The site on this PqqD family protein posed a problem of covering exposed hydrophobic side chains while accommodating the polar groups among them. Its strands presented aliphatic and aromatic residues beside a glutamate and a stretch of backbone open to hydrogen bonding. The binder was an antibody Fv. All structures and binding effects described here were predicted by computation, and none was measured at the bench.

Target: MIIATQIEDTAVISRKPTLIAADVADEAILLDVDSGYFFQLNKTAARIWNLVEEPSTLSDLYVQLEKVFAVDAATCRREAAEFVVQMRDRGLLVIDESA

Starting Fv: VH: QVQLVQSGAEVKKPGASVKVSCKAFGYNFNYSVVHWVRQAPGQGLEWVGWINPVVGWKNYAQKFQGRVTMTRDTSISTAYMELSRLRSDDTAVYYCARQRFGLNYFDIWGQGTMVTVSS VL: DIQMTQSPSSVSASVGDRVTIACRASESIGKNLNWYQQRPGKAPQLLIYAASNLASGVPSRFSGSGSGTDFTLTINSLQPEDFATYYCQQLGVLSSTFGGGTKLEIK

Structure prediction before any mutation:
Amino acid sequence: MIIATQIEDTAVISRKPTLIAADVADEAILLDVDSGYFFQLNKTAARIWNLVEEPSTLSDLYVQLEKVFAVDAATCRREAAEFVVQMRDRGLLVIDESA
Amino acid sequence: QVQLVQSGAEVKKPGASVKVSCKAFGYNFNYSVVHWVRQAPGQGLEWVGWINPVVGWKNYAQKFQGRVTMTRDTSISTAYMELSRLRSDDTAVYYCARQRFGLNYFDIWGQGTMVTVSS
Amino acid sequence: DIQMTQSPSSVSASVGDRVTIACRASESIGKNLNWYQQRPGKAPQLLIYAASNLASGVPSRFSGSGSGTDFTLTINSLQPEDFATYYCQQLGVLSSTFGGGTKLEIK
Repeated sequence: MIIATQIEDTAVISRKPTLIAADVADEAILLDVDSGYFFQLNKTAARIWNLVEEPSTLSDLYVQLEKVFAVDAATCRREAAEFVVQMRDRGLLVIDESA
Repeated sequence: QVQLVQSGAEVKKPGASVKVSCKAFGYNFNYSVVHWVRQAPGQGLEWVGWINPVVGWKNYAQKFQGRVTMTRDTSISTAYMELSRLRSDDTAVYYCARQRFGLNYFDIWGQGTMVTVSS
Repeated sequence: DIQMTQSPSSVSASVGDRVTIACRASESIGKNLNWYQQRPGKAPQLLIYAASNLASGVPSRFSGSGSGTDFTLTINSLQPEDFATYYCQQLGVLSSTFGGGTKLEIK
């Protein structure tokens, strides 16, 4: 499966504001108080979620993720961008490219 | 097979308490929410509340605040609902129902537990 | 709390008939509306979710429509097994509300 990403490195990634969260080991459990949906984040998604507790550019997110993943930078960035897009599509993150 | 199995029928006097259990089989109990719904004889469905097993978050319908307590034991995949200070209009079948994470409906229901409150 | 009003409270119909059941929310709930079927002596079963999606195994004679405050369950060409009580549901974080139910009886 090929997933194309179109996110600019300067895009600002933030949490959807209606979500509340609890960390459970290296995972996270989320509740969207607007929709009533519950979500479980695996280890990788939970790490991205925790790194955007404050809004963060995609480039800054890459820097943080490259510190913890034992892969080359290109692979890390591609997979991180894919996770960010998937989390936005599930309604968990907001991607703001206007800045 | 995925199912929810509830404890047996209870007969109680006014003022007593009842604790109903709901045991989950065939799925990961921690990645779903357990709801409790009751139905008085000949009446409709009335939501009582929910509990999230892994974190213990819970919320109760206002009508039951102060009288209901929802708990769970994740080691045996079991949720509990305790209703105190029972009165005759608490007579009902009590159901547990599952809301899976990522979904906003109840896909699996327990068989129901009849609770009868009479003098 | 969001109030859910179902109508009619009962309907009498024959096998082969088309039946429509209405559900109204006291405020907009988008498409966050589910339908359940309950046969006598049984637990409810999911029929339709998100206003219009059939649950797994539900026959295509069932359909749901609506958004906002007004929702409809339609059963085309009633079968003997369709005589049951039907409930709409709004499921939220702070509360969940069921409609009062519509009992579908054989004529």

Binder residues are marked HC (heavy chain) or LC (light chain) and numbered sequentially along each chain; unmarked residues belong to the target. Each candidate was made from, and compared with, the best design so far, called the parent.

## Candidate 1: HC 31

Glutamate in place of HC Tyr31 ranked worse. This CDR-H1 tyrosine had hydrogen-bonded to Glu27 and rested against Gln40. The variant could not be placed reliably, but losing the ring and bringing an acid near Glu27 were both plausible costs.

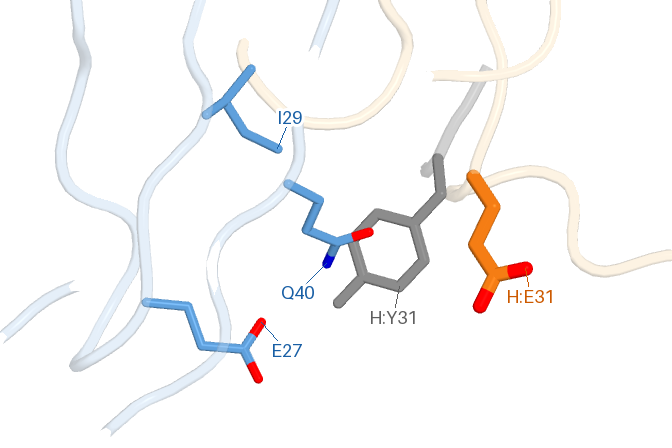
Glutamate (orange) in place of HC Tyr31 (gray), with target Glu27, Ile29 and Gln40 (blue). Only one of the repeated predictions is pictured each time, with dashes for its possible hydrogen bonds; the discussion ignores those that don't recur across predictions.

## Candidate 2: HC 31, 50 and 101

Methionine in place of both HC Tyr31 and HC Phe101, with serine in place of HC Trp50, was predicted to weaken binding. HC Trp50 in CDR-H2 had covered Leu31 and Phe38, while HC Phe101 in CDR-H3 had met Ile29, Phe38, Phe39 and Gln40. No dependable structure emerged, though removing three aromatic side chains probably sacrificed much packing.

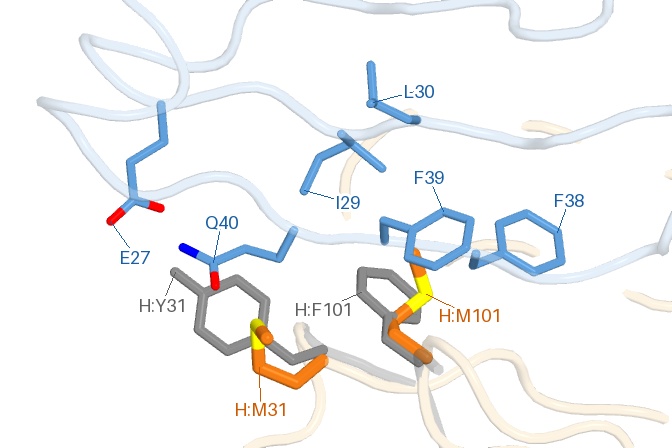
Methionines at HC 31 and 101, overlaid on the parent's pose, with target Glu27, Ile29, Phe38 and Gln40.

## Candidate 3: HC 104

With aspartate in place of HC Asn104, the design ranked worse. The CDR-H3 asparagine had lain against Tyr37 and hydrogen-bonded to the Ser35 backbone. The new geometry was uncertain, but a charge may have been costly to bury there.

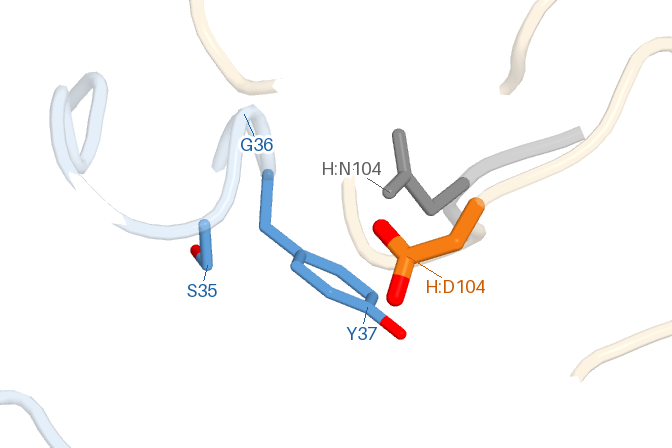
Aspartate at HC 104, overlaid on the parent's pose, with target Ser35, Gly36 and Tyr37.

## Candidate 4: LC 94

Tyrosine in place of LC Leu94 was predicted to strengthen binding and was carried forward. The CDR-L3 leucine had made no lasting target contact, whereas tyrosine just reached Val33 in a target loop. The longer side chain may have extended the interface, although the contact was faint.

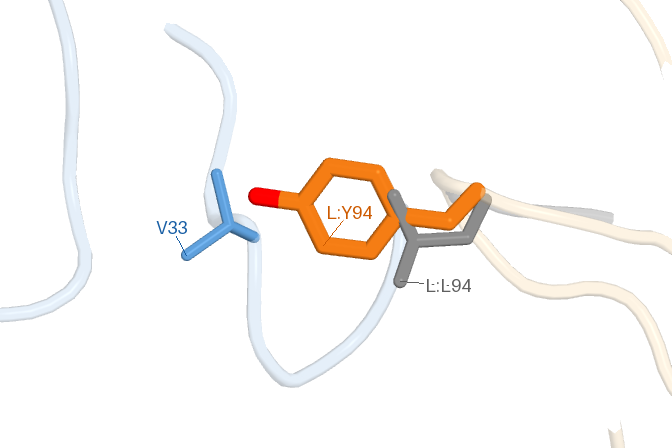
Tyrosine in place of LC Leu94, with target Val33.

## Candidate 5: HC 99 and 104, LC 91

Histidine in place of both HC Gln99 and LC Leu91, plus leucine in place of HC Asn104, ranked far worse. HC Gln99 in CDR-H3 had hydrogen-bonded to the Gly36 backbone and touched Phe38, HC Asn104 had bonded to the Ser35 backbone, and LC Leu91 had grazed Ser35. All three swaps thus faced one short stretch of target, but without a trustworthy structure or separate tests, none could be singled out.

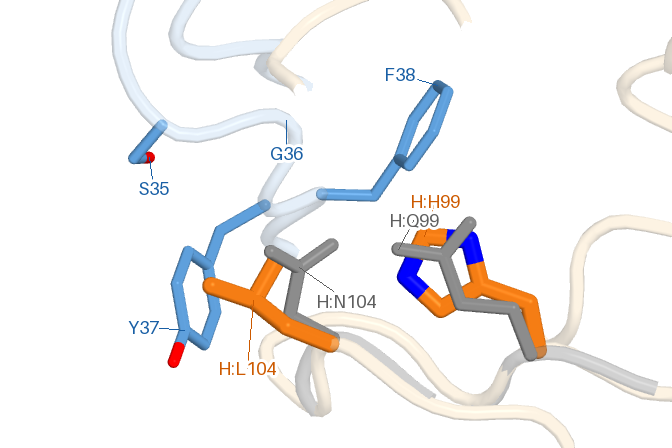
Histidine at HC 99 and leucine at HC 104, overlaid on the parent's pose, with target Ser35 through Phe38.

## Candidate 6: HC 52 and 103, LC 31

Leucine in place of HC Asn52, valine in place of HC Leu103 and asparagine in place of LC Lys31 together ranked far better, giving a new parent. HC Leu52 in CDR-H2 met Phe38 as the asparagine had, perhaps offering the ring a more suitable nonpolar partner. HC Val103 brushed Gly36 as well as Tyr37, and LC 31 had no steady contact before or after. Meanwhile, HC Val55 lost its packing against Ala22 and Ile29. These contacts did not account for so large a gain or show which swap supplied it.

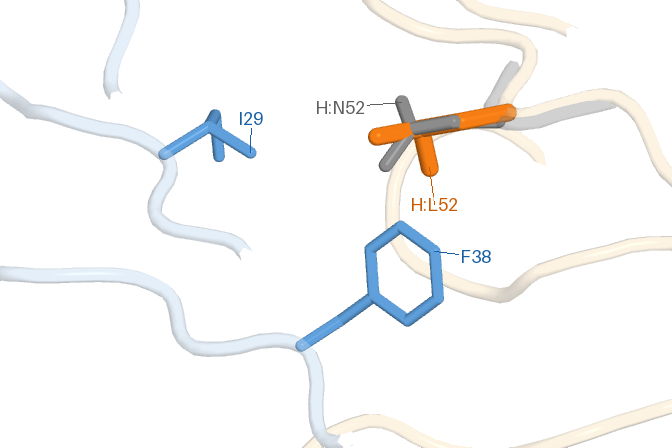
Leucine in place of HC Asn52, with target Ile29 and Phe38.

## Candidate 7: HC 52

Tyrosine in place of HC Leu52 was predicted to weaken binding greatly. The leucine had sat against Phe38, and the larger ring may not have fitted there, although the modelled complex was too uncertain to confirm this.

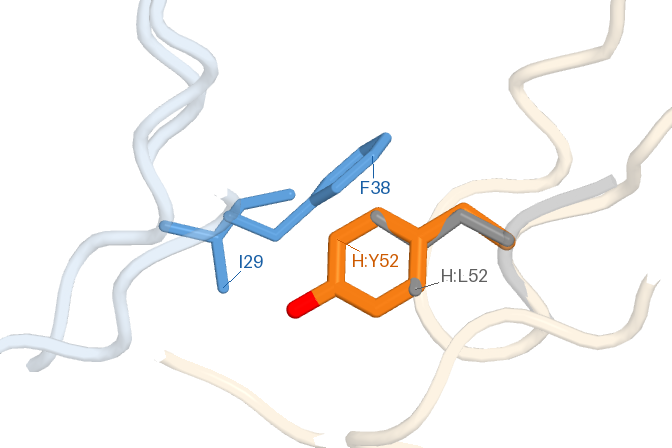
Tyrosine in place of HC Leu52, with target Ile29 and Phe38.

## Candidate 8: HC 104

Leucine in place of HC Asn104, this time alone, ranked better and became part of the parent. By this stage the asparagine had touched Tyr37 without its earlier hydrogen bond. Leucine covered both Gly36 and Tyr37, apparently exchanging an underused amide for nonpolar packing. Its presence in candidate 5 showed how a poorly ranked combination could contain a swap useful in another setting.

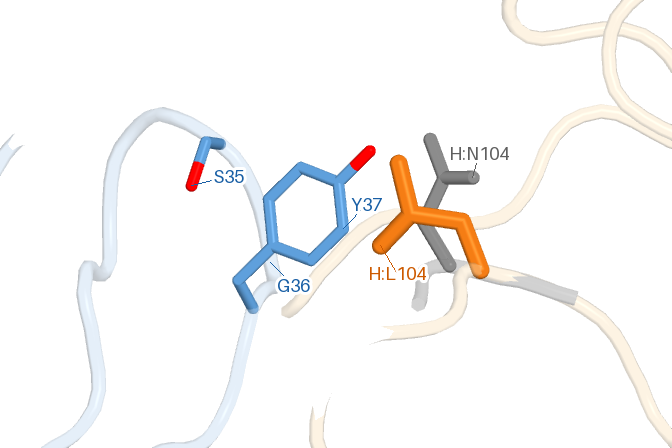
Leucine in place of HC Asn104, with target Ser35, Gly36 and Tyr37.

## Candidate 9: HC 101 and 104, LC 94

Leucine in place of HC Phe101, asparagine in place of HC Leu104 and phenylalanine in place of LC Tyr94 ranked far worse. HC Leu101 kept Phe38 and Gln40 but no longer reached Ile29 or Phe39. HC Asn104 regained the Ser35 backbone bond and gave up Gly36, while LC Phe94 still lay against Val33. Reduced packing at the two HC positions seemed the likeliest cause.

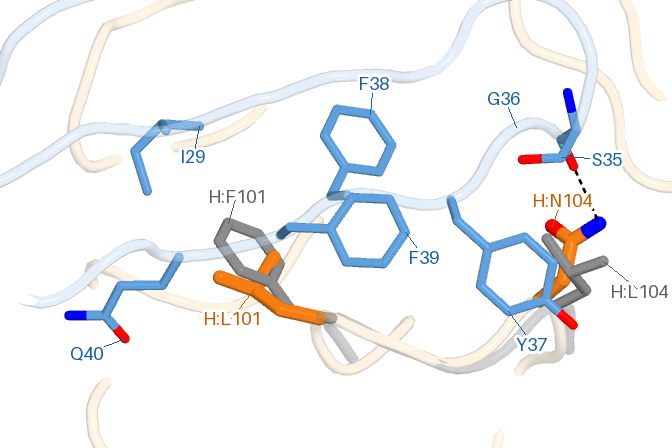
Leucine at HC 101 and asparagine at HC 104, with target Ile29 and Ser35 through Gln40.

## Candidate 10: HC 101, LC 93 and 94

Leucine in place of both HC Phe101 and LC Tyr94, with proline in place of LC Val93, was predicted to weaken binding. HC 101 again lost Ile29 and Phe39. The proline retained Val33 and Gly36 but missed Leu31, and LC 94 let go of Val33. The bond from HC Gln99 to Gly36 also disappeared, so the cost may have been spread across the interface.

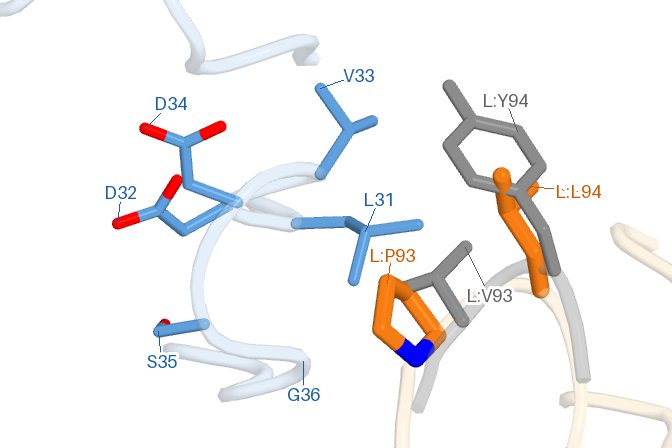
Proline at LC 93 and leucine at LC 94, with target Leu31 through Gly36.

## Candidate 11: HC 52

Phenylalanine in place of HC Leu52 ranked far worse. It kept the Phe38 contact and added Ile29, so the contacts alone did not explain the drop. Taken with the tyrosine result, it suggested that this position had little room for an aromatic ring.

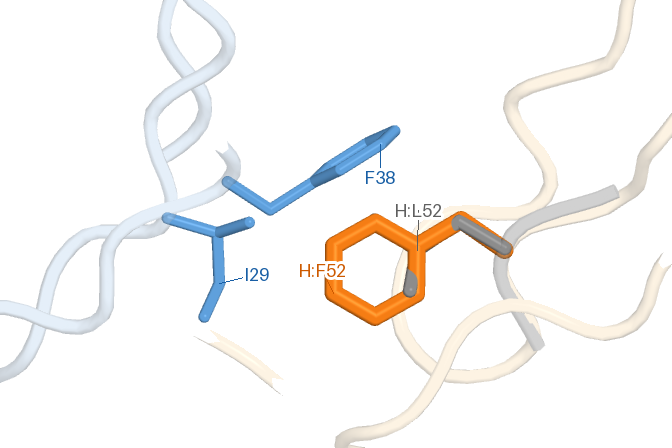
Phenylalanine in place of HC Leu52, with target Ile29 and Phe38.

## Candidate 12: HC 103 and 104, LC 94

With aspartate in place of HC Val103, asparagine in place of HC Leu104 and leucine in place of LC Tyr94, predicted binding weakened sharply. The aspartate only grazed Tyr37, as valine had. HC 104 lost Gly36, LC 94 lost Val33, and elsewhere HC Trp57 lost Ile29. Undoing two favorable swaps probably contributed, leaving the effect of the charge unresolved.

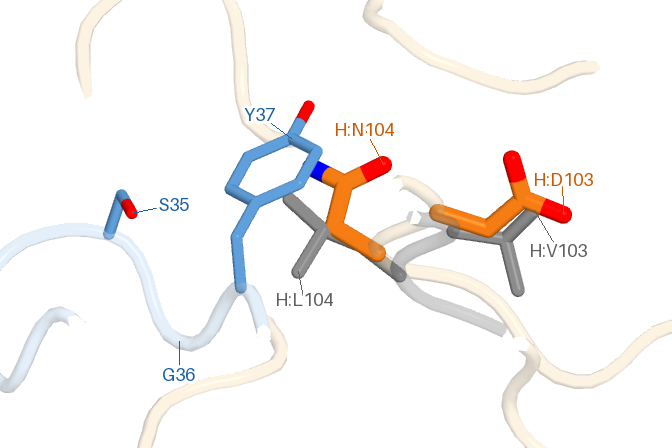
Aspartate at HC 103 and asparagine at HC 104, with target Ser35, Gly36 and Tyr37.

## Candidate 13: HC 57

Isoleucine in place of HC Trp57 ranked far worse. This CDR-H2 tryptophan had spanned Ile20, Ala21, Ala22, Ile29 and Leu31. Isoleucine held none of them, and HC Val54 also parted from Ile29. Hydrophobicity without the indole's reach was apparently insufficient.

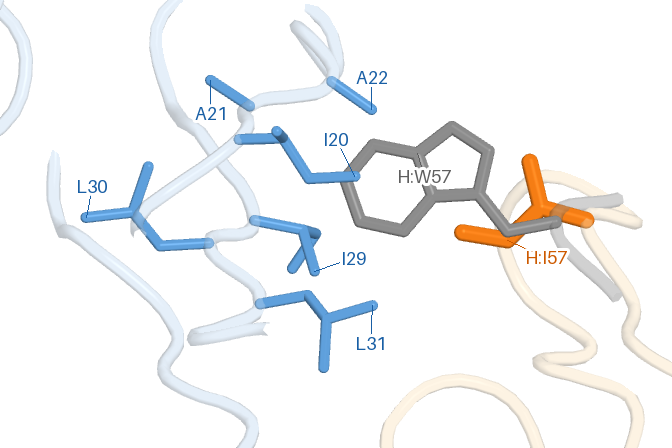
Isoleucine in place of HC Trp57, with target Ile20 through Ala22 and Ile29 through Leu31.

## Candidate 14: HC 57

Tyrosine in place of HC Trp57 was predicted to weaken binding. Of the tryptophan's partners, only Ala22 remained. The loss was milder than with isoleucine, consistent with a single ring covering part of a patch suited to a broad, fused one.

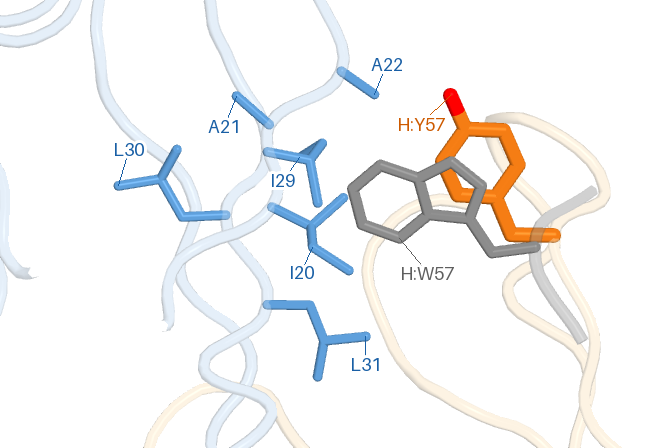
Tyrosine in place of HC Trp57, with target Ile20 through Ala22 and Ile29 through Leu31.

## Candidate 15: HC 104

Phenylalanine in place of HC Leu104 ranked far worse. The ring reached Ser35 in addition to Gly36 and Tyr37, but HC Gln99 lost both its Gly36 bond and its Phe38 contact, and LC Tyr94 left Val33. The extra bulk seemed to gain local contact by unsettling other parts of the interface.

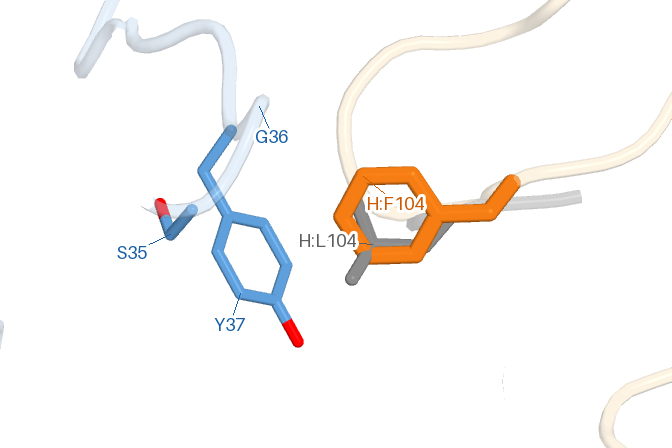
Phenylalanine in place of HC Leu104, with target Ser35, Gly36 and Tyr37.

## Candidate 16: HC 99

Methionine in place of HC Gln99 left predicted binding essentially unchanged, and the parent was retained. Methionine stayed against Phe38 without the Gly36 backbone bond. Either that bond contributed little overall, or a less polar side chain made up for it.

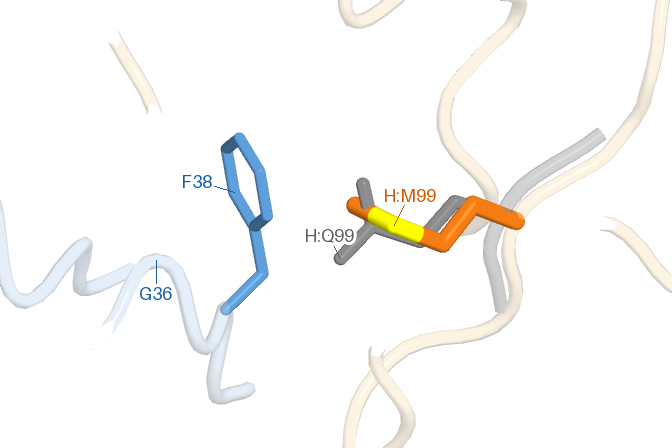
Methionine in place of HC Gln99, with target Gly36 and Phe38.

## Candidate 17: HC 101 and 103, LC 94

Leucine in place of HC Phe101, glycine in place of HC Val103 and tryptophan in place of LC Tyr94 ranked worse. HC Leu101 touched only Phe38, while the light Tyr37 contact at HC 103 and the Val33 contact at LC 94 persisted. That pointed toward HC 101, although glycine might also have loosened the loop.

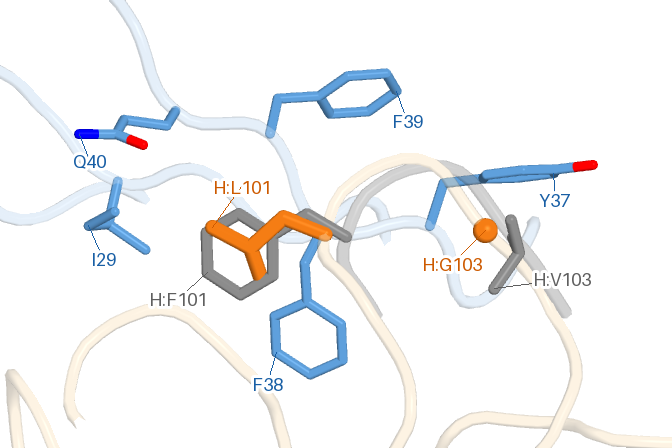
Leucine at HC 101 and glycine at HC 103, with target Ile29 and Tyr37 through Gln40.

## The resulting design

Candidate 8 was the best overall and ranked far better than the starting Fv. It carried HC Leu52, HC Val103, HC Leu104, LC Asn31 and LC Tyr94.

Final Fv: VH: QVQLVQSGAEVKKPGASVKVSCKAFGYNFNYSVVHWVRQAPGQGLEWVGWILPVVGWKNYAQKFQGRVTMTRDTSISTAYMELSRLRSDDTAVYYCARQRFGVLYFDIWGQGTMVTVSS VL: DIQMTQSPSSVSASVGDRVTIACRASESIGNNLNWYQQRPGKAPQLLIYAASNLASGVPSRFSGSGSGTDFTLTINSLQPEDFATYYCQQLGVYSSTFGGGTKLEIK

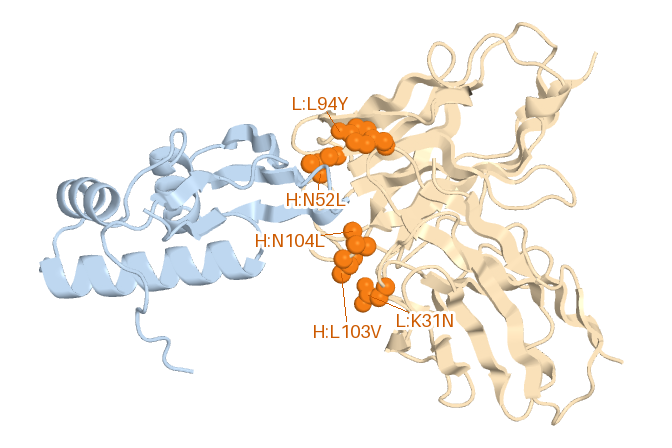
The final complex, with the target pale blue, the binder pale orange and the side chains that differ from the start as orange spheres.

The predictions favored broad aromatic cover of the target's strands. The clearest case was tryptophan at HC 57. Phenylalanine at HC 101 also appeared important, though it was never swapped alone. Target Phe38 was a hub, surrounded by HC Val33, HC Trp50, HC Leu52, HC Gln99 and HC Phe101, with its backbone hydrogen-bonded to that of HC Gly102. At the margins, tyrosine was preferred to glutamate at HC 31, where it finally lay against Ile29 and Gln40, and to leucine at LC 94, where it joined LC Val93 on target Val33.

Near Gly36, Tyr37 and Phe38, the predictions favored medium-sized nonpolar side chains: leucine at HC 104 and probably at HC 52, with either glutamine or methionine acceptable at HC 99. They argued against aromatic rings at HC 52 or HC 104 even when these added contacts, against acids at HC 31 or HC 104, and against shrinking the large aromatics that covered the strands.